# Side-chain substitutions in a minibinder against a Rotaria integrase domain

The target, from an integrase catalytic domain-containing protein of Rotaria: MQLHIISQPWHTIGIDIMGAFPPTARQKHFLLVIADYFTRWVELFALRQTTATHIANILIDEIICRYGVPLHILSDNGLQFIAHLFNEICANLGINRKFTANYHPQTNMSERVNWTLKAQIAIYAERRPGLWDKKLQKLAFSIRTSVNDTTGETPAYLNLGHDPVIPLNLIIHQPLPDSTSNTPEY

The starting 70-residue minibinder: SPEEDKLKSEIIEAAGVLGMLLLKLLRRLGDKDIPERVTKFFDSVGKYYGLEDNPEFKETRKKVMDAVAQ

Predicted structure:
Amino acid sequence: MQLHIISQPWHTIGIDIMGAFPPTARQKHFLLVIADYFTRWVELFALRQTTATHIANILIDEIICRYGVPLHILSDNGLQFIAHLFNEICANLGINRKFTANYHPQTNMSERVNWTLKAQIAIYAERRPGLWDKKLQKLAFSIRTSVNDTTGETPAYLNLGHDPVIPLNLIIHQPLPDSTSNTPEY
Amino acid sequence: SPEEDKLKSEIIEAAGVLGMLLLKLLRRLGDKDIPERVTKFFDSVGKYYGLEDNPEFKETRKKVMDAVAQ
């Protein structure tokens, strides 16, 4: 199967649910992973529950509103009907031209993105069972700013057109609020 | 089966949310055929999943079509 057809950011996305993980203090048990096949950019959402309504709303509010309506949504587990329903919306809007199966091949690329991400997140959640949901944006940033072996570029470079400044010193040196007046000293 | 009924209910709920997405997108785009397009969406989903006569599906479809009319 030829892999020349994933040519633009946010045209083909994958969705997947991971978990159940040990719950966080905010009762998050699951992780929704949404990845762009071209850039390998990831969006991560901690979920309390995996209802179809909640996942569809995340796709609308956090993906479509930011990156546009994709041409194709792919899933390799229990989200296949959501992917199918979104693909019907795309067809209805007339944004899908006639596409063949070879435009969006089932390839090692999809599995490698999900497998690497799943491994990183699983290790992360295992080591931080109460807190992994609060650290998701830092984890996503780390993935987005690391060179992807398949593309040879960072997801951030491909999606944003530049590499963002790595804020490790900024995070470490961020002024914390003065805790003597606002933090309980029990 | 209970598992099959749960899956159908999840599909119906998702179709309701996504039908409302379709309505919102069509309105933002200034589409002139909104009732037709939303009807086609539910017709296609109903046929594909065998939900045409399902009461929950009919209720969900009606809620979205009522929103289309507003």

The site was largely helical, with a hydrophobic surface formed by target A56, I60, V69, F81, L85, F86, I89 and L93, alongside polar T53, H84, E88 and N92. The binder met it with helix 1 and helix 2. All structures and binding effects described here were computed, and none was measured in a laboratory. Each round began from the best design so far, called the reference.

## 1. Positions 11 and 25

I11->L/L25->M, both in helix 1, was predicted to be unfavorable for binding. Binder L11 kept the contact with target F81 and added L85, while M25 kept target V69 and added L93. However, binder L7 lost its contact with F81. Reaching more neighbors evidently did not ensure a better fit, and the starting design remained the reference.

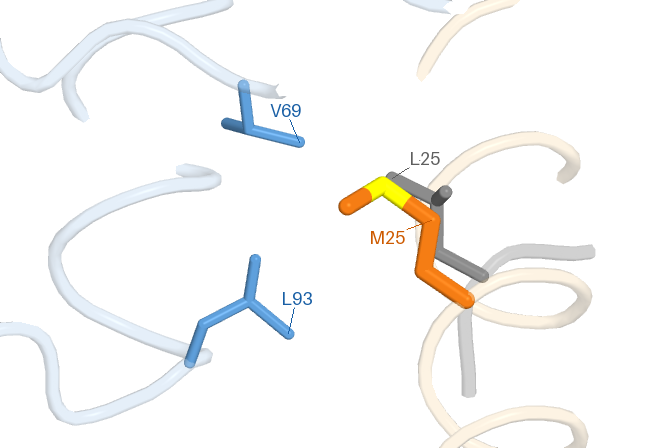
L25->M beside target V69 and L93, with the old side chain gray, the new one orange and target residues blue. Each close-up shows one of several predicted models, with close polar atoms joined by dashes; the description keeps to bonds found in a majority of the models.

## 2. Positions 7 and 26

One would expect the L7->F/L26->A variant to bind more tightly than the reference. In helix 1, F7 lay against target F81 as leucine had, possibly benefiting from contact between aromatic rings. The small A26 only grazed target L93, which L26 had rested against, and binder R37 settled against target N92. Either substitution could have supplied the gain, and both were carried forward.

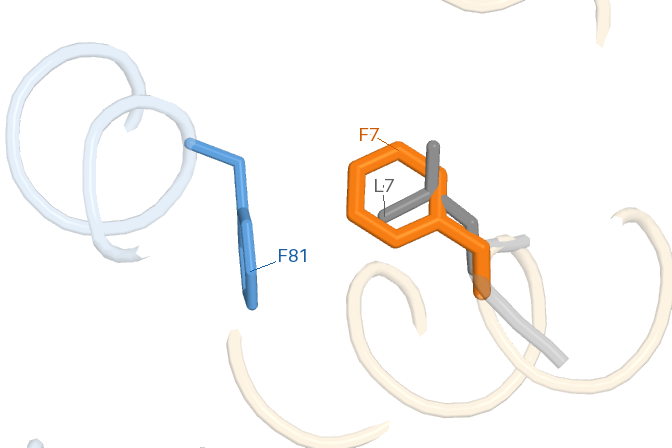
L7->F beside target F81.

## 3. Positions 37 and 49

Between the reference and the R37->L/Y49->A variant, the reference was by far the better predicted binder. In helix 2, R37 had hydrogen-bonded with target N92, and Y49 had lain against and hydrogen-bonded to target H84. Neither new side chain could form hydrogen bonds, a plausible reason why the variant could not be reliably placed on the target. It was discarded.

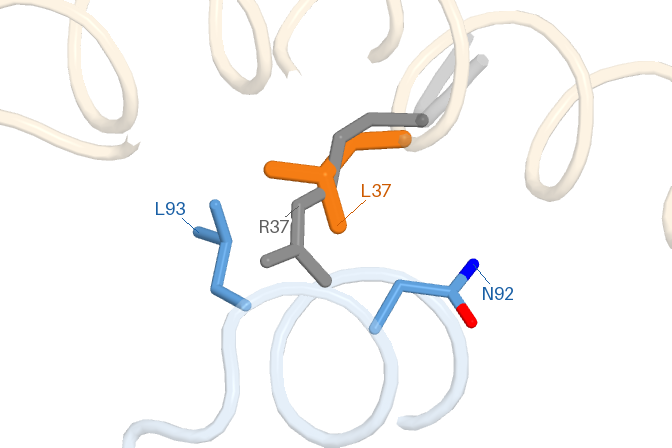
R37->L beside target N92 and L93.

## 4. Positions 44 and 48

The model indicated that S44->R/Y48->K weakened the interface. In helix 2, the hydrogen bond from S44 to target E88 became a salt bridge, K48 replaced tyrosine against target H84, and Y49 gained contact with target F81. These contacts did not explain the decline, although an exposed salt bridge may repay little of the cost of ordering a long side chain. The reference stood.

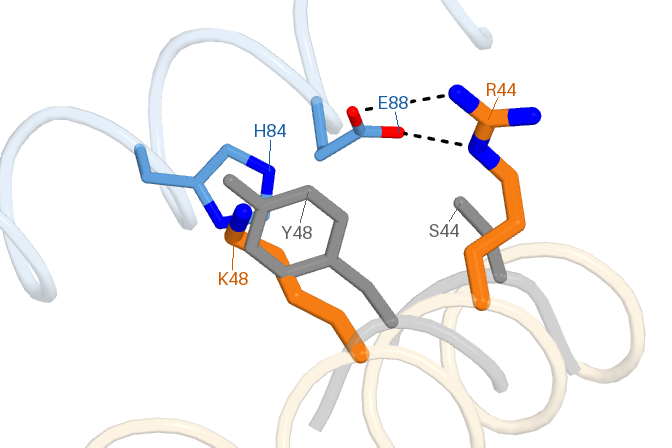
S44->R/Y48->K beside target H84 and E88.

## 5. Positions 22 and 25

The binder bearing L22->V/L25->Q was predicted to engage the target far less tightly than the reference. In helix 1, L22 had fitted against target I89, N92 and L93, and L25 against V69 and L93. Shortening one leucine and making the other polar probably left this hydrophobic patch poorly covered. No dependable binding mode emerged, and neither substitution was kept.

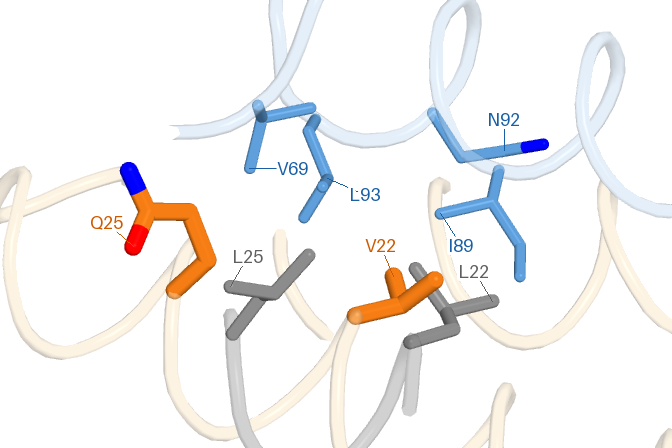
L22->V/L25->Q beside target V69, I89, N92 and L93.

## 6. Positions 13 and 49

E13->Y/Y49->L was computed to be strongly unfavorable for binding. E13 in helix 1 had hydrogen-bonded to target T53, and Y49 in helix 2 to target H84. A bulky ring may have suited the first position poorly, while leucine offered no hydroxyl at the second. The variant's position on the target was uncertain, and the pair was dropped.

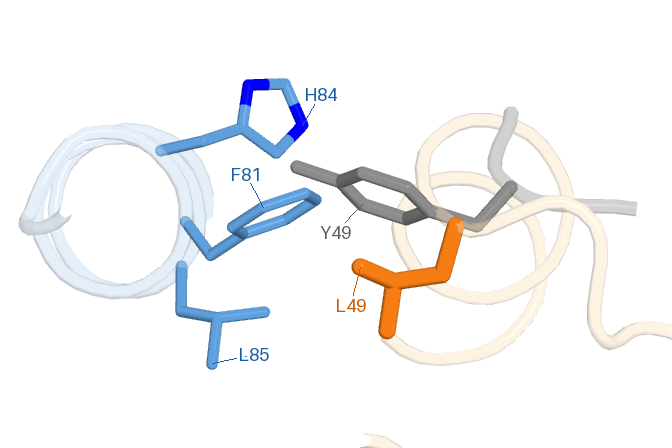
Y49->L beside target F81, H84 and L85.

## 7. Positions 37 and 45

The R37->N/V45->N variant would be expected to bind much more weakly than the reference. Asparagine, though polar, may have been too short to reproduce the interactions of binder R37 with target N92. Further along helix 2, it put an amide where V45 had made hydrophobic contact with target L85. The model found no convincing complex, and the reference was retained.

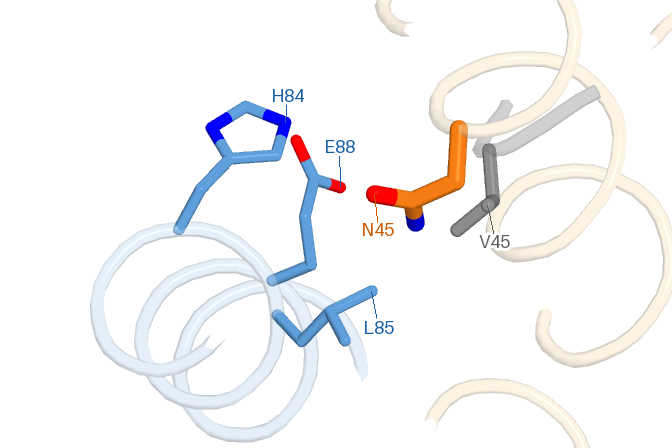
V45->N beside target H84, L85 and E88.

## 8. Positions 21 and 49

Of the reference and the L21->Q/Y49->M variant, the predictions heavily favored the reference. L21 in helix 1 had nestled against target I60 and F86, whose side chains offer glutamine no hydrogen-bonding partner. Methionine in helix 2 lacked the ring and hydroxyl that Y49 had presented to target H84. Either change could explain why the variant had no trustworthy placement, and it was set aside.

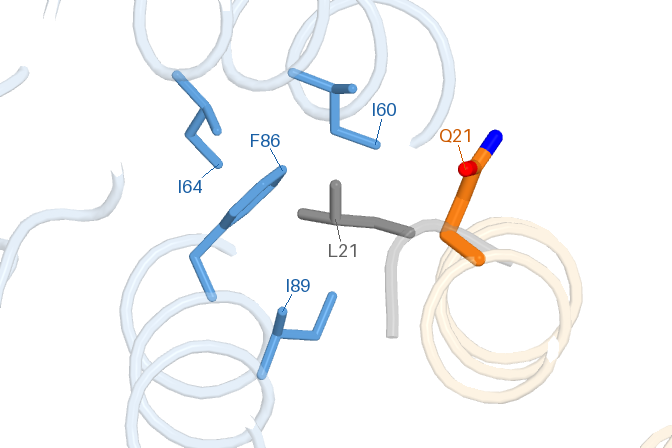
L21->Q beside target I60, I64, F86 and I89.

## 9. Positions 11 and 48

According to the model, I11->V/Y48->H strengthened the interface. The smaller V11 in helix 1 still met target F81, and H48 in helix 2 kept a ring against target H84. Binder E10 and Y49 gained contact with F81, although L18 lost target I89. Trimming these side chains may have let their neighbors close around F81. The variant became the reference.

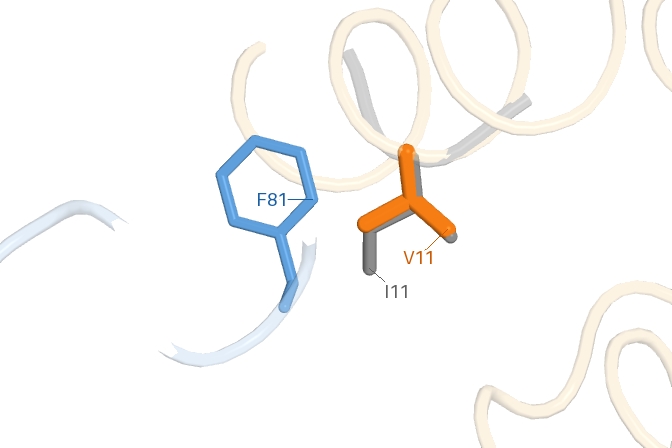
I11->V beside target F81.

## 10. Positions 26 and 41

With A26->G/F41->V, the binder was expected to engage the target far less tightly than the reference. F41 in helix 2 had spanned target L85, E88 and I89, a surface probably too broad for valine. A26 had only brushed target L93, but glycine may have destabilized helix 1. No reliable complex was obtained, and the reference was unchanged.

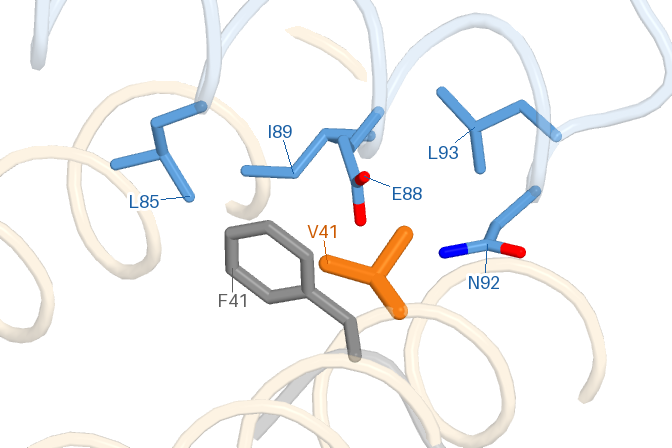
F41->V beside target L85, E88, I89, N92 and L93.

## 11. Positions 45 and 48

V45->W/H48->T, both in helix 2, was predicted to be highly unfavorable for binding. Tryptophan may have overfilled the space that V45 had occupied against target L85, while threonine removed the ring facing target H84. The variant's orientation remained unresolved, so neither explanation could be checked, and it was not kept.

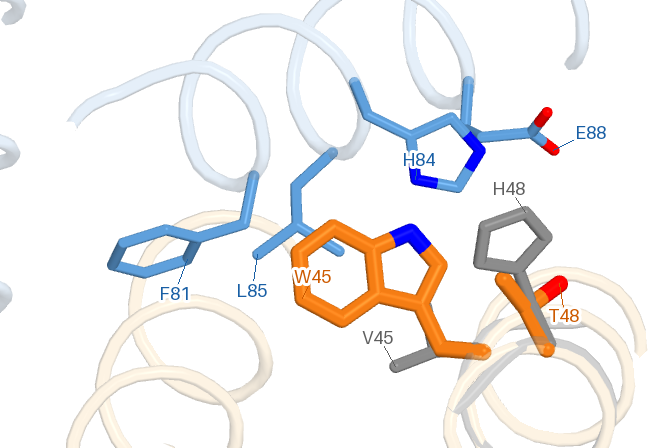
V45->W/H48->T beside target F81, H84, L85 and E88, with the variant laid onto the earlier design's pose.

## 12. Positions 15 and 37

One would expect much weaker binding from the A15->L/R37->W variant than from the reference. A15 in helix 1 had made only marginal contact with target L85, but that did not guarantee room for leucine. In helix 2, tryptophan was unlikely to reproduce arginine's hydrogen bonding with target N92. The model could not settle on a placement, and the pair was abandoned.

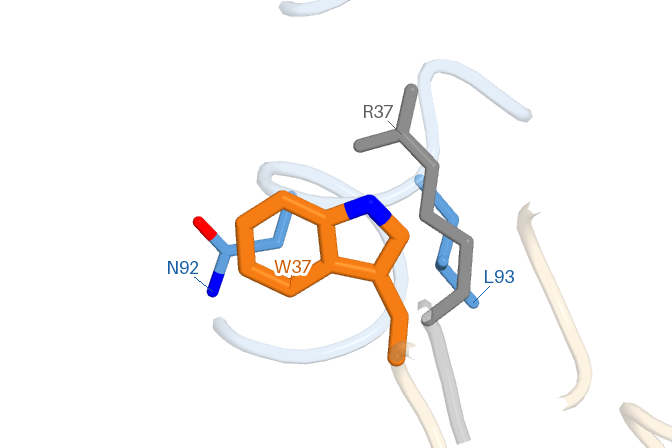
R37->W beside target N92 and L93.

## 13. Positions 17 and 49

Between the reference and the V17->L/Y49->M variant, the better predicted binder was the reference, by a wide margin. V17 in helix 1 had sat against target T53 and A56, where leucine may have been too long. Methionine again displaced binder Y49 from target F81 and H84, so the loss could not be assigned to position 17. The variant gave no credible complex and was discarded.

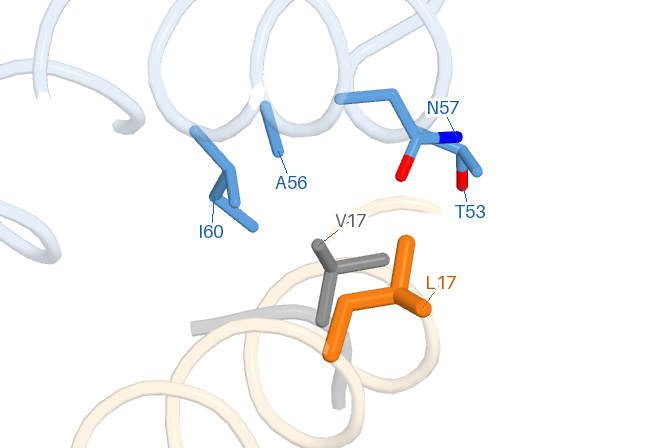
V17->L beside target T53, A56, N57 and I60.

## 14. Positions 13 and 29

The model indicated that E13->Q/L29->Q, both in helix 1, strengthened the interface. Q13 preserved the hydrogen bond to target T53 without the charge. Q29 only skimmed target L93 and I95, whereas L29 had rested on L93, suggesting a rim position tolerant of polarity. Binder L22 gained contact with target N92, and F41 lost L85. The contacts did not reveal which substitution helped, and both were carried forward.

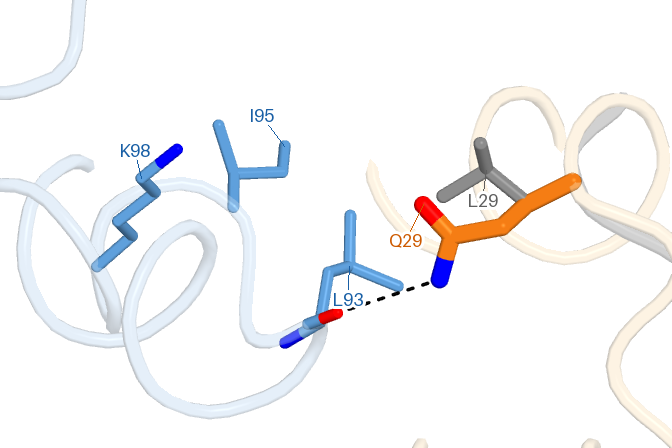
L29->Q beside target L93, I95 and K98.

## 15. Positions 13 and 25

The binder bearing Q13->I/L25->F was predicted to engage the target much less tightly than the reference. In helix 1, I13 lost the hydrogen bond to target T53 and scarcely reached it. F25 made only glancing contact with target I64, V69 and L93, whereas leucine had fitted against the latter two. Binder L18 gained target F86, but E10 lost contact with target A52 and R37 lost a backbone hydrogen bond to target N92. The larger ring may have shifted the binder, and the reference was retained.

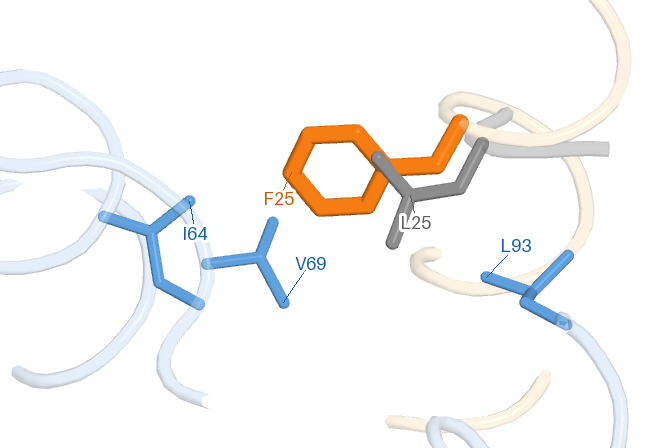
L25->F beside target I64, V69 and L93.

## The final design and what the predictions favor

The best design came from round 14 and carried L7->F/I11->V/E13->Q/L26->A/L29->Q/Y48->H. Its modelled interface was confident, and its predicted binding was far better than that of the starting design.

Final sequence: SPEEDKFKSEVIQAAGVLGMLLLKLARRQGDKDIPERVTKFFDSVGKHYGLEDNPEFKETRKKVMDAVAQ

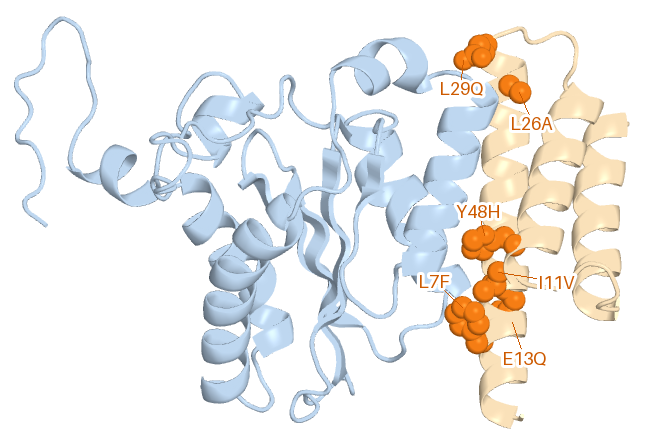
The whole final complex, with the target pale blue, the binder pale orange and side chains that differ from the start as orange spheres.

Because substitutions came in pairs, preferences at single positions remained inferences. The predictions favored a closely fitted hydrophobic center, with binder V17, L18, L21, L22 and L25 covering the surface from target A56 to L93, and F41 and V45 meeting target I89 and L85. Around target F81, they favored aromatic F7 with compact V11 and A14, flanked by E10, which also hydrogen-bonded to the backbone of target A52.

At the edges, the favored design paired binder Q13 with target T53, R37 with N92, S44 with E88, and the rings of H48 and Y49 with H84. Large hydrophobic side chains appeared dispensable at binder positions 26 and 29, where alanine and glutamine served. Every variant that replaced R37, V45 or Y49 was predicted to bind far more weakly, and none that replaced L25 matched its reference. The predictions thus argued against polar residues in the hydrophobic center, against shrinking L22 or F41, against added bulk at closely fitted positions, and against giving up the hydrogen bonds to target T53, H84 and N92.